# Mutating a nanobody against a thyroglobulin type-1 domain

The target was a vertebrate protein containing a thyroglobulin type-1 domain, a small fold held together by disulfide bonds. Its site combined a helical face, strands bearing aromatic side chains, and loops rich in charged residues. The binder was a 118-residue nanobody with three recognition loops, CDR1, CDR2 and CDR3.

Target sequence: MCPSVTRRAGTGPCSRPRTMCERWQQSLLEHYGGSPRSDQYVPQCDVEGNFTPLQCHGDSGYCWCVDESGREIQGTRSEPGSTPPCKS

Starting nanobody: QVQLVEYGGGSVQAGGYLRLSCVASGSSFSDAFVGWYRQAPGKERELVASIYNDHVTYYADSVKGRFTISRDNAKNTVYLQMNSLKPEDTAVYYCAALFLSEDLRTYWGQGTQVTVSS

Here is the predicted structure of the unmutated complex.
Amino acid sequence: MCPSVTRRAGTGPCSRPRTMCERWQQSLLEHYGGSPRSDQYVPQCDVEGNFTPLQCHGDSGYCWCVDESGREIQGTRSEPGSTPPCKS
Amino acid sequence: QVQLVEYGGGSVQAGGYLRLSCVASGSSFSDAFVGWYRQAPGKERELVASIYNDHVTYYADSVKGRFTISRDNAKNTVYLQMNSLKPEDTAVYYCAALFLSEDLRTYWGQGTQVTVSS
Repeated sequence: MCPSVTRRAGTGPCSRPRTMCERWQQSLLEHYGGSPRSDQYVPQCDVEGNFTPLQCHGDSGYCWCVDESGREIQGTRSEPGSTPPCKS
Repeated sequence: QVQLVEYGGGSVQAGGYLRLSCVASGSSFSDAFVGWYRQAPGKERELVASIYNDHVTYYADSVKGRFTISRDNAKNTVYLQMNSLKPEDTAVYYCAALFLSEDLRTYWGQGTQVTVSS
């Protein structure tokens, strides 16, 4: 039996439920047909399943900061080739 | 209740243009992934263009350079400008949105017919 406090997202018998970031990521991948192209945005999640504070779209080069819910923080969008300073 | 409604479909001659609109009620497009899909009879629905925020866009190769997706948050509307239309663009066009919300489900409009005659 898996203790609930040691659950992790991913594979294996002790996996945890997917987080909002991971579910958002999976939903967009399904819209894309499984494998994203370089011009398709995929939310970036950390190893704990939280949105990383910095989100980027590689093909356009734009980056921005997000809050805990994955929403863009106004005024943080960078021009291509630079990254905004995001707070954790 | 979230609802999406498409406008702007119709019939045009090849080489013509149309602008489709997708208007949302019940939620805001500002944090949504919004896509335009199309489905011709007997074919699978395909993603034509999508937009996330103001500048993260995607276009299928078959429409790149001819179609432009854009968003007007003040009107809660996403547009698809379709230029240089071809008969193979004939399809029902659907607006779809995935809102960054607790339920994370996709909402679909009822579709608008686009017919391009030679």

Residues are numbered sequentially along each chain, not by an antibody scheme. All structures and binding effects here were computed, and none was measured. Each round mutated the parent sequence, meaning the best design so far, and was compared with it.

## CDR2 and the target's strands

In round 1, mutating asparagine 53 to leucine in CDR2 was predicted to be beneficial. The asparagine had only grazed the target's Trp64 and Glu72, whereas leucine packed against both. A nonpolar side chain probably suited the tryptophan ring and the hydrocarbon part of the glutamate better than an amide did. This variant became the parent sequence.

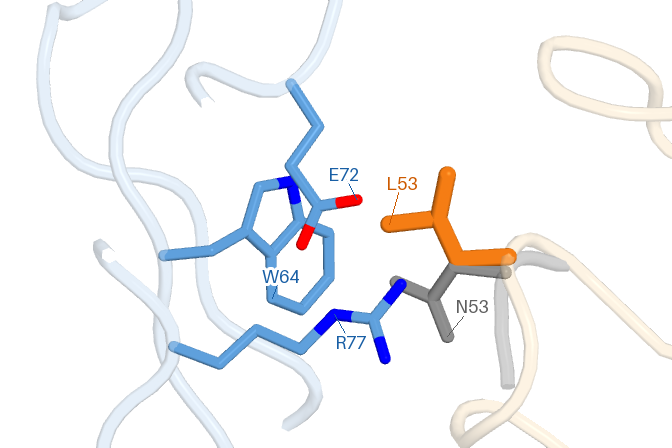
Asparagine 53 (gray) to leucine (orange), with the target's Trp64, Glu72 and Arg77 in blue. Dashes in these pictures mark polar contacts in a single prediction; the text follows the consensus of the predictions, so the two can differ.

Round 2 changed valine 56 to proline, also in CDR2, and came out behind in the prediction. Valine had rested against the target's Tyr41, His57 and Trp64. The proline variant could not be placed reliably, so its contacts were unknown. Proline restricts the backbone and lacks an amide hydrogen, which may have disturbed the loop. Valine stayed.

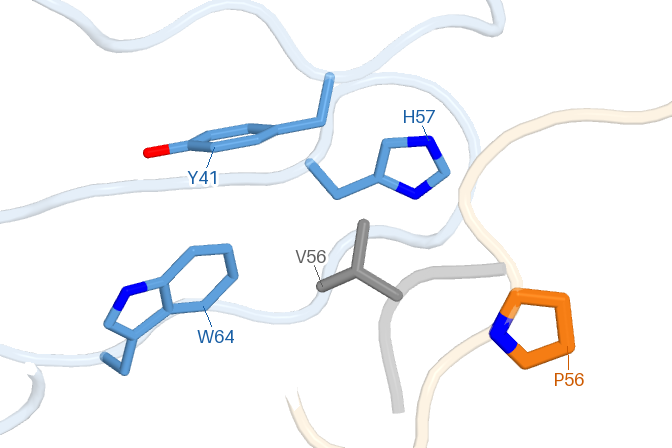
Valine 56 to proline, beside the target's Tyr41, His57 and Trp64.

## CDR3 between the helix and the Arg71 loop

Serine 101 to aspartate, the CDR3 mutation of round 3, was predicted to be advantageous. Serine had brushed the target's Met20, and aspartate brushed both Met20 and Arg71, while the binder's Asp31 stopped packing on Arg71. A negative charge near that arginine may have helped, but no salt bridge appeared and these faint contacts did not explain the gain. Asp101 joined the parent sequence.

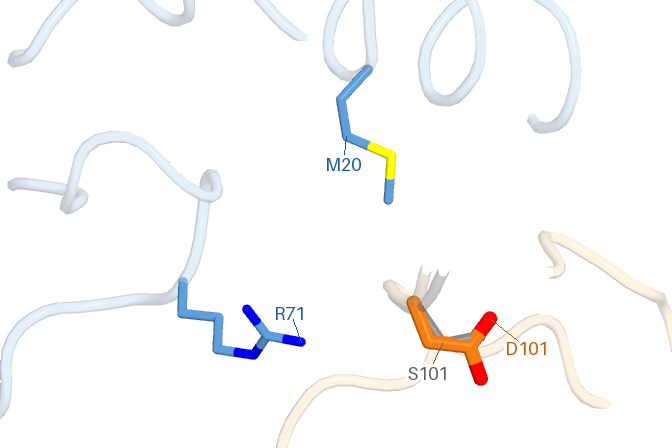
Serine 101 to aspartate, near the target's Met20 and Arg71.

In round 4, leucine 100 to valine was predicted to be strongly damaging. Leucine had spanned the target's Trp24, Gly70 and Arg71, with a backbone hydrogen bond to Arg71. Valine kept only Trp24, and the binder's Glu102 lost its backbone hydrogen bond to the target's Arg23. The shorter side chain apparently could not bridge helix and loop, and it was discarded.

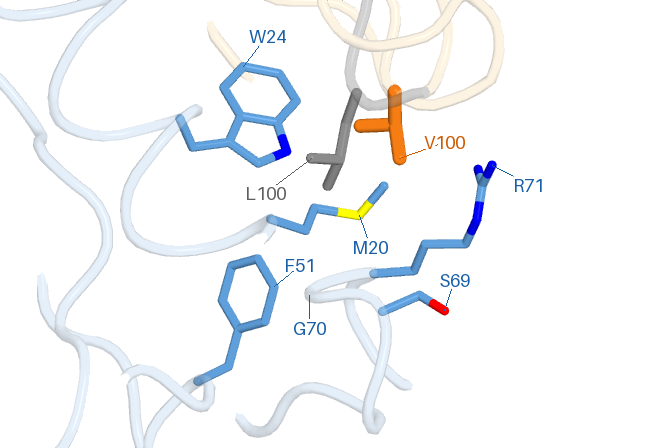
Leucine 100 to valine, among the target's Trp24, Gly70 and Arg71.

## Along CDR2

Round 5 combined leucine 53 to threonine, threonine 57 to lysine and tyrosine 58 to tryptophan, and the set was predicted to be deleterious. Thr53 lost the target's Trp64 and only skimmed Glu72. Position 57 remained peripheral. Trp58 preserved the tyrosine's packing on the target's Arg37, Asp39 and Gln40 and added a hydrogen bond to Asp39. Lost packing at position 53 was a plausible cause, though no mutation was isolated. None was kept.

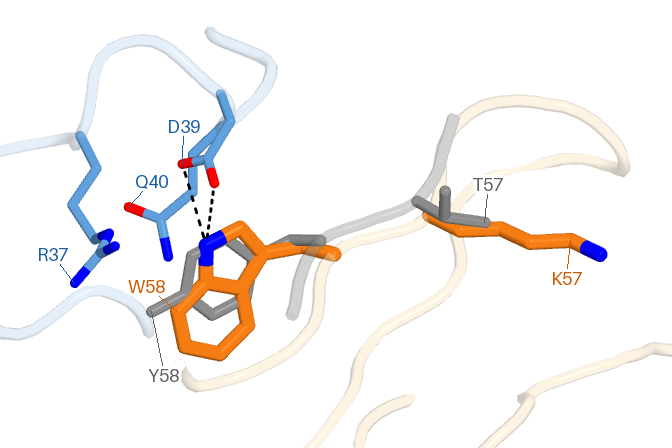
Tyrosine 58 to tryptophan and threonine 57 to lysine, by the target's Arg37, Asp39 and Gln40.

Tyrosine 52 to phenylalanine came out far behind in the prediction for round 6. Both rings lay against the target's Trp24 and Tyr41, although the binder's Leu104 lost contact with the target's Met20. The mutation removed only a hydroxyl, with no hydrogen bond to the target evident for it, so the contacts left the size of the loss unexplained. Tyrosine was retained.

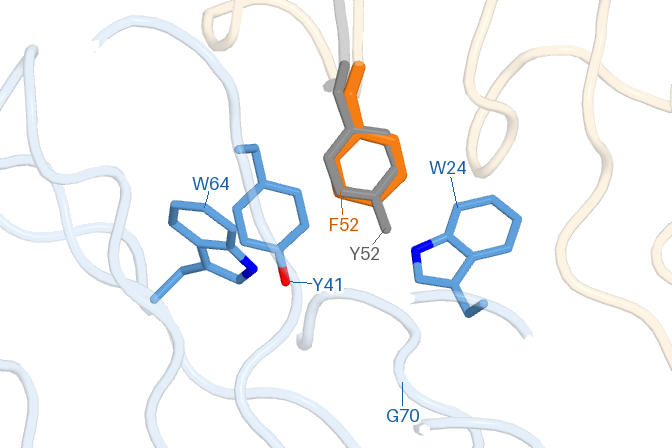
Tyrosine 52 to phenylalanine, next to the target's Trp24 and Tyr41.

## CDR3 on the helical face

Round 7 mutated leucine 104 to tyrosine, which was predicted to be highly deleterious. Leucine had nestled against the target's Met20, Arg23 and Trp24. Tyrosine missed Trp24, and the backbone hydrogen bond from the binder's Glu102 to Arg23 disappeared. The long, flat ring probably fitted the helix less well than leucine's compact branch. The parent sequence was unchanged.

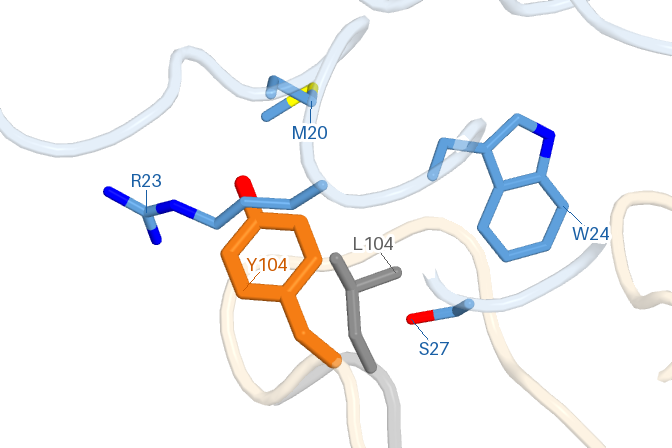
Leucine 104 to tyrosine, against the target's Met20, Arg23 and Trp24.

In round 8, leucine 98 to glycine was predicted to be severely damaging. Leucine had covered the target's Trp24, Ser27 and Leu28, while glycine hardly reached Trp24. The binder's Leu100 also lost its backbone hydrogen bond to the target's Arg71. Removing the side chain likely left a gap over the helix and loosened CDR3, and Leu98 stayed.

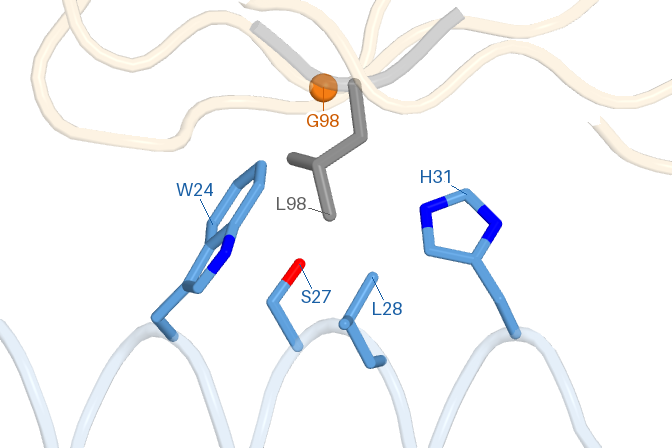
Leucine 98 to glycine, facing the target's Trp24, Ser27 and Leu28.

## The loops around Trp64 and Glu72

Round 9 brought together tyrosine 52 to lysine, leucine 53 to glutamine and aspartate 101 to serine, and came out far behind in the prediction. No dependable model of the complex emerged. The parent sequence had used Tyr52 against the target's Trp24 and Tyr41, and Leu53 against its Trp64 and Glu72. Charged and polar replacements may have suited these largely aromatic surfaces poorly, but the effects could not be separated from the reversal at position 101. All were dropped.

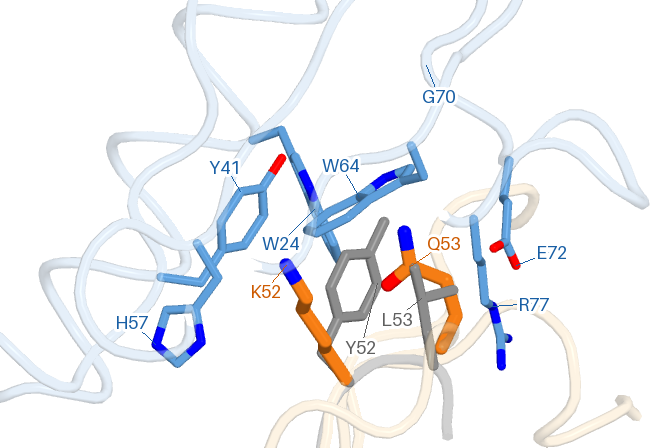
Tyrosine 52 to lysine and leucine 53 to glutamine, laid onto the earlier design's pose near the target's Trp24, Tyr41, Trp64 and Glu72.

Leucine 53 to phenylalanine, in round 10, was predicted to be strongly deleterious. The ring still packed on the target's Trp64 and Glu72, but contacts shifted elsewhere. Among the losses, the binder's His55 left the target's Tyr62, and the binder's Tyr58 left the target's Arg37. The larger side chain may have pushed CDR2 out of place, suggesting that size mattered here as well as hydrophobicity. Leucine remained.

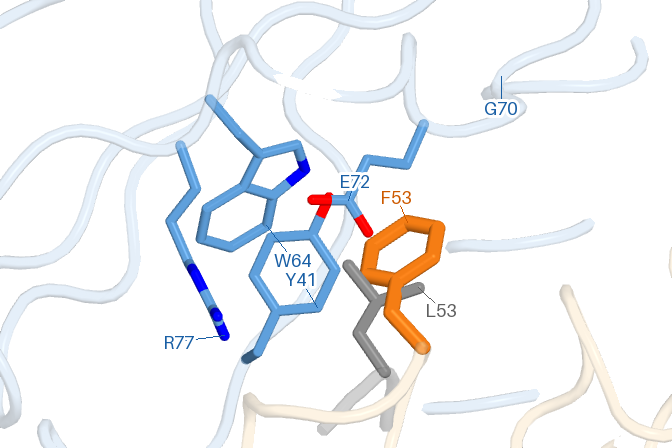
Leucine 53 to phenylalanine, beside the target's Trp64 and Glu72.

Round 11 changed aspartate 31 to asparagine in CDR1, histidine 55 to tyrosine in CDR2 and aspartate 103 to serine in CDR3. Together they were predicted to be beneficial. Asp31 had lightly touched the target's Trp24 and Arg71, whereas Asn31 packed on Arg71 and hydrogen-bonded to the Glu72 backbone. Tyr55 kept the histidine's packing on the target's Tyr62, Trp64 and Arg77 but exchanged a hydrogen bond to Arg77 for one to Glu72. Position 103 only grazed the target's Arg23 in either form.

Asparagine and tyrosine can donate hydrogen bonds, so a better match to Glu72 was a reasonable explanation, although no single mutation could be credited. All three entered the parent sequence.

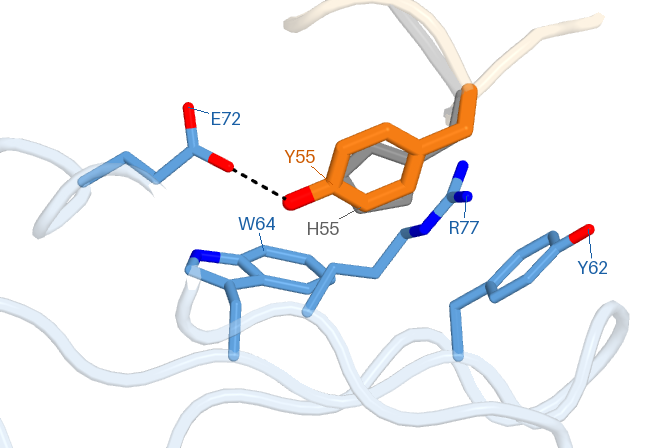
Histidine 55 to tyrosine, with the target's Tyr62, Trp64, Glu72 and Arg77.

## Along CDR3

In round 12, arginine 105 to lysine was predicted to be neutral. Neither side chain made lasting contact with the target, and the positive charge was conserved, which probably explained the indifference. The parent sequence kept arginine.

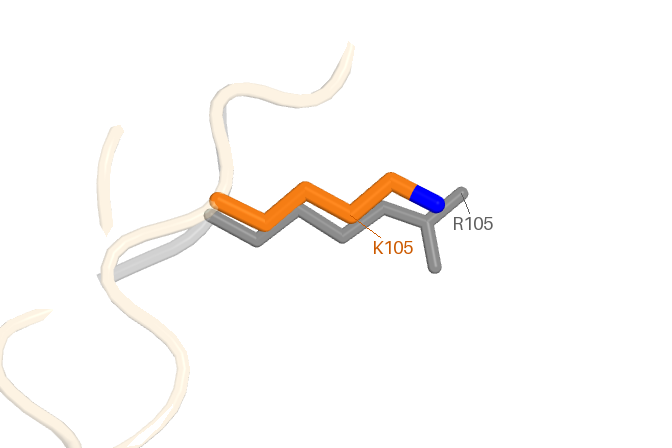
Arginine 105 to lysine, with no target residue close enough to be drawn.

Round 13 mutated leucine 100 to aspartate and came out far behind in the prediction. Aspartate kept the backbone hydrogen bond to the target's Arg71 and added a salt bridge with it, but gave up the packing on Trp24, Gly70 and Arg71. The binder's Asn31 also lost its bond to the target's Glu72. The charge pair apparently could not repay the loss of nonpolar contact, and the variant was set aside.

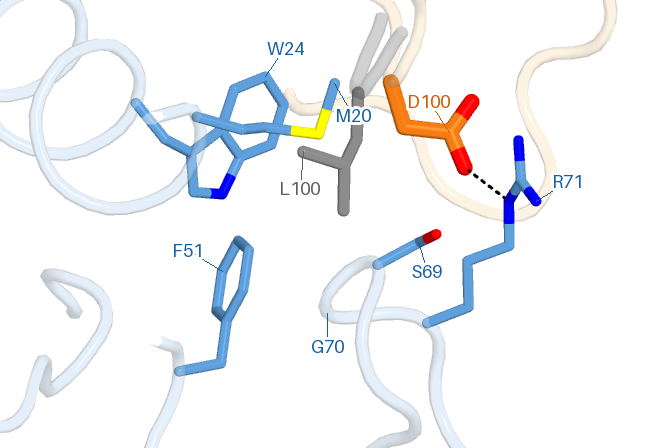
Leucine 100 to aspartate, near the target's Trp24, Gly70 and Arg71.

Leucine 53 to valine, tyrosine 55 to phenylalanine and leucine 100 to asparagine made up round 14, which was predicted to be very damaging. Val53 reached the target's Glu72 but no longer Trp64. Phe55 preserved the ring packing but had no hydroxyl to bond with Glu72. Asn100 stayed on the target's Trp24 and hydrogen-bonded to the Ser69 backbone, while losing Gly70 and Arg71. Any of these losses could have contributed, and none of the mutations was carried forward.

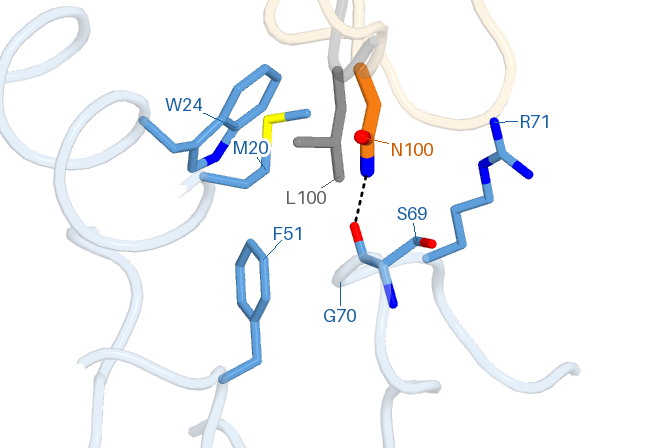
Leucine 100 to asparagine, among the target's Trp24, Ser69, Gly70 and Arg71.

In round 15, leucine 100 to isoleucine was predicted to be highly deleterious. Isoleucine packed on the same target residues, Trp24, Gly70 and Arg71, and the binder's Asp101 gained a salt bridge with Arg71. However, the backbone hydrogen bonds from position 100 to Arg71 and from the binder's Glu102 to the target's Arg23 both vanished. Valine had lost the same bonds, suggesting that branching next to the backbone distorted CDR3. Leucine was kept.

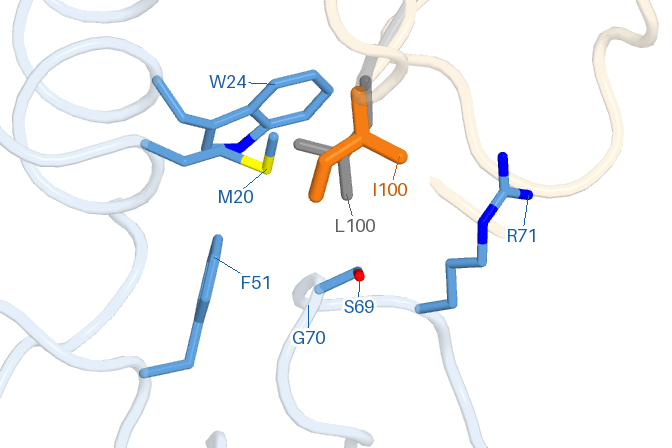
Leucine 100 to isoleucine, against the target's Trp24, Gly70 and Arg71.

Round 16 tried leucine 104 to tyrosine in the updated parent sequence, and it came out behind in the prediction. Tyrosine held only the target's Arg23, losing Met20 and Trp24. The binder's Leu100 and Glu102 also lost their backbone hydrogen bonds to the target. As in round 7, the ring seemed to unseat CDR3, and it was not adopted.

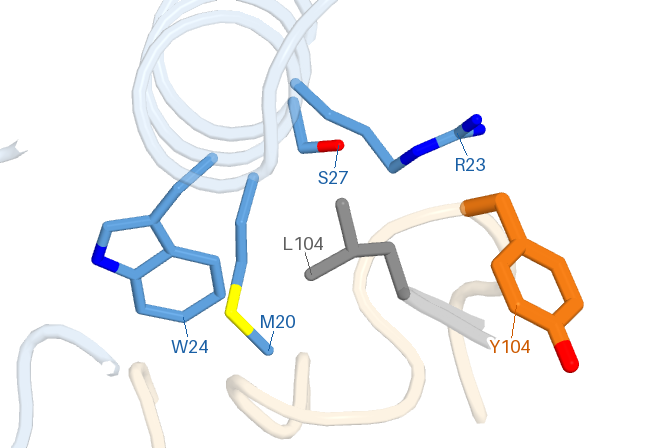
Leucine 104 to tyrosine, beside the target's Met20, Arg23 and Trp24.

## Across CDR2 and CDR3

Valine 56 to proline returned in round 17 and was predicted to be severely damaging. Proline lost valine's packing on the target's Tyr41 and Trp64 and only brushed His57. The binder's Asp54 gained a salt bridge with the target's Arg77, but the binder's own framework Arg71 also approached that positive charge. These shifts suggested that proline had displaced CDR2, so valine stayed.

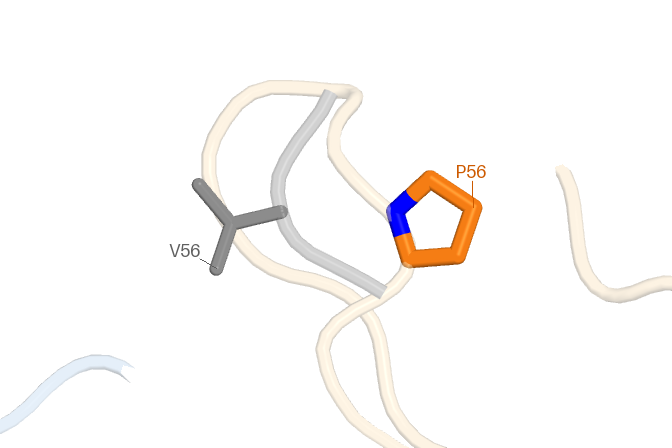
Valine 56 to proline, with the old binder laid onto the new pose and no target residue close enough to be drawn.

Round 18 combined tyrosine 58 to arginine, leucine 98 to isoleucine and aspartate 101 to leucine, and came out far behind in the prediction. Arg58 formed a salt bridge with the target's Asp39 but sat near the like-charged Arg37, and the binder's Lys64 lost its own bridge to Asp39. Ile98 traded the target's Leu28 for His31, and Leu101 only skimmed the target's Ser69. The binder's Leu100 and Glu102 again lost their backbone hydrogen bonds. Charge crowding and a shifted CDR3 were both plausible causes, and the set was discarded.

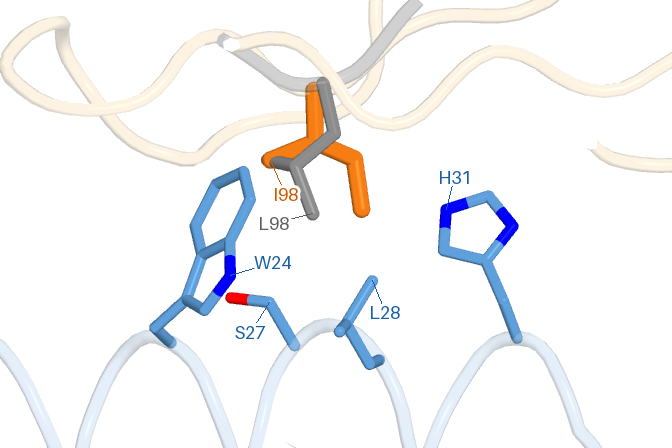
Leucine 98 to isoleucine, facing the target's Trp24, Ser27, Leu28 and His31.

## The whole interface

The best design was the parent sequence from round 11, carrying Asn31, Leu53, Tyr55, Asp101 and Ser103. It came out far ahead of the starting nanobody in the prediction, with a confidently modelled interface.

Final nanobody: QVQLVEYGGGSVQAGGYLRLSCVASGSSFSNAFVGWYRQAPGKERELVASIYLDYVTYYADSVKGRFTISRDNAKNTVYLQMNSLKPEDTAVYYCAALFLDESLRTYWGQGTQVTVSS

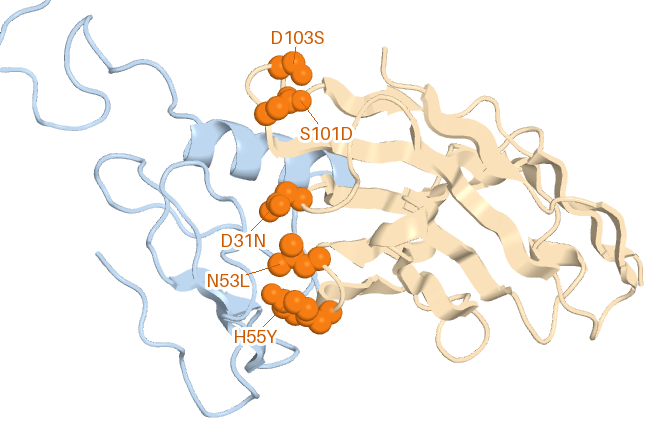
The final complex, with the target in pale blue, the binder in pale orange and side chains that differ from the start as orange spheres.

On the target's helix, the predictions favored leucines at binder positions 98, 100 and 104, all gathered around the target's Trp24. Leu100 also reached the target's Gly70 and Arg71, and neither similar hydrophobic residues nor a salt bridge could replace it. Many unfavorable variants lost the CDR3 backbone hydrogen bonds to the target's Arg23 or Arg71, so these appeared worth preserving.

Around the target's Tyr41 and Trp64, the predictions favored tyrosine at binder position 52, a medium-sized nonpolar leucine at 53 and valine at 56. Aspartate was preferred to serine at 101, and the hydrogen-bond donors Asn31 and Tyr55 were favored as part of a set with Ser103. The binder's Tyr58 covered the target's Arg37, Asp39 and Gln40, while its Phe33, Tyr37 and Thr106, never mutated, surrounded the target's His31.

The predictions argued against proline at binder position 56, glycine at 98, aromatic rings at 53 or 104, removal of the Tyr52 hydroxyl, and branching next to the backbone at 100. Overall, they favored closely fitted nonpolar side chains, with polar contacts added where packing and backbone hydrogen bonds stayed intact.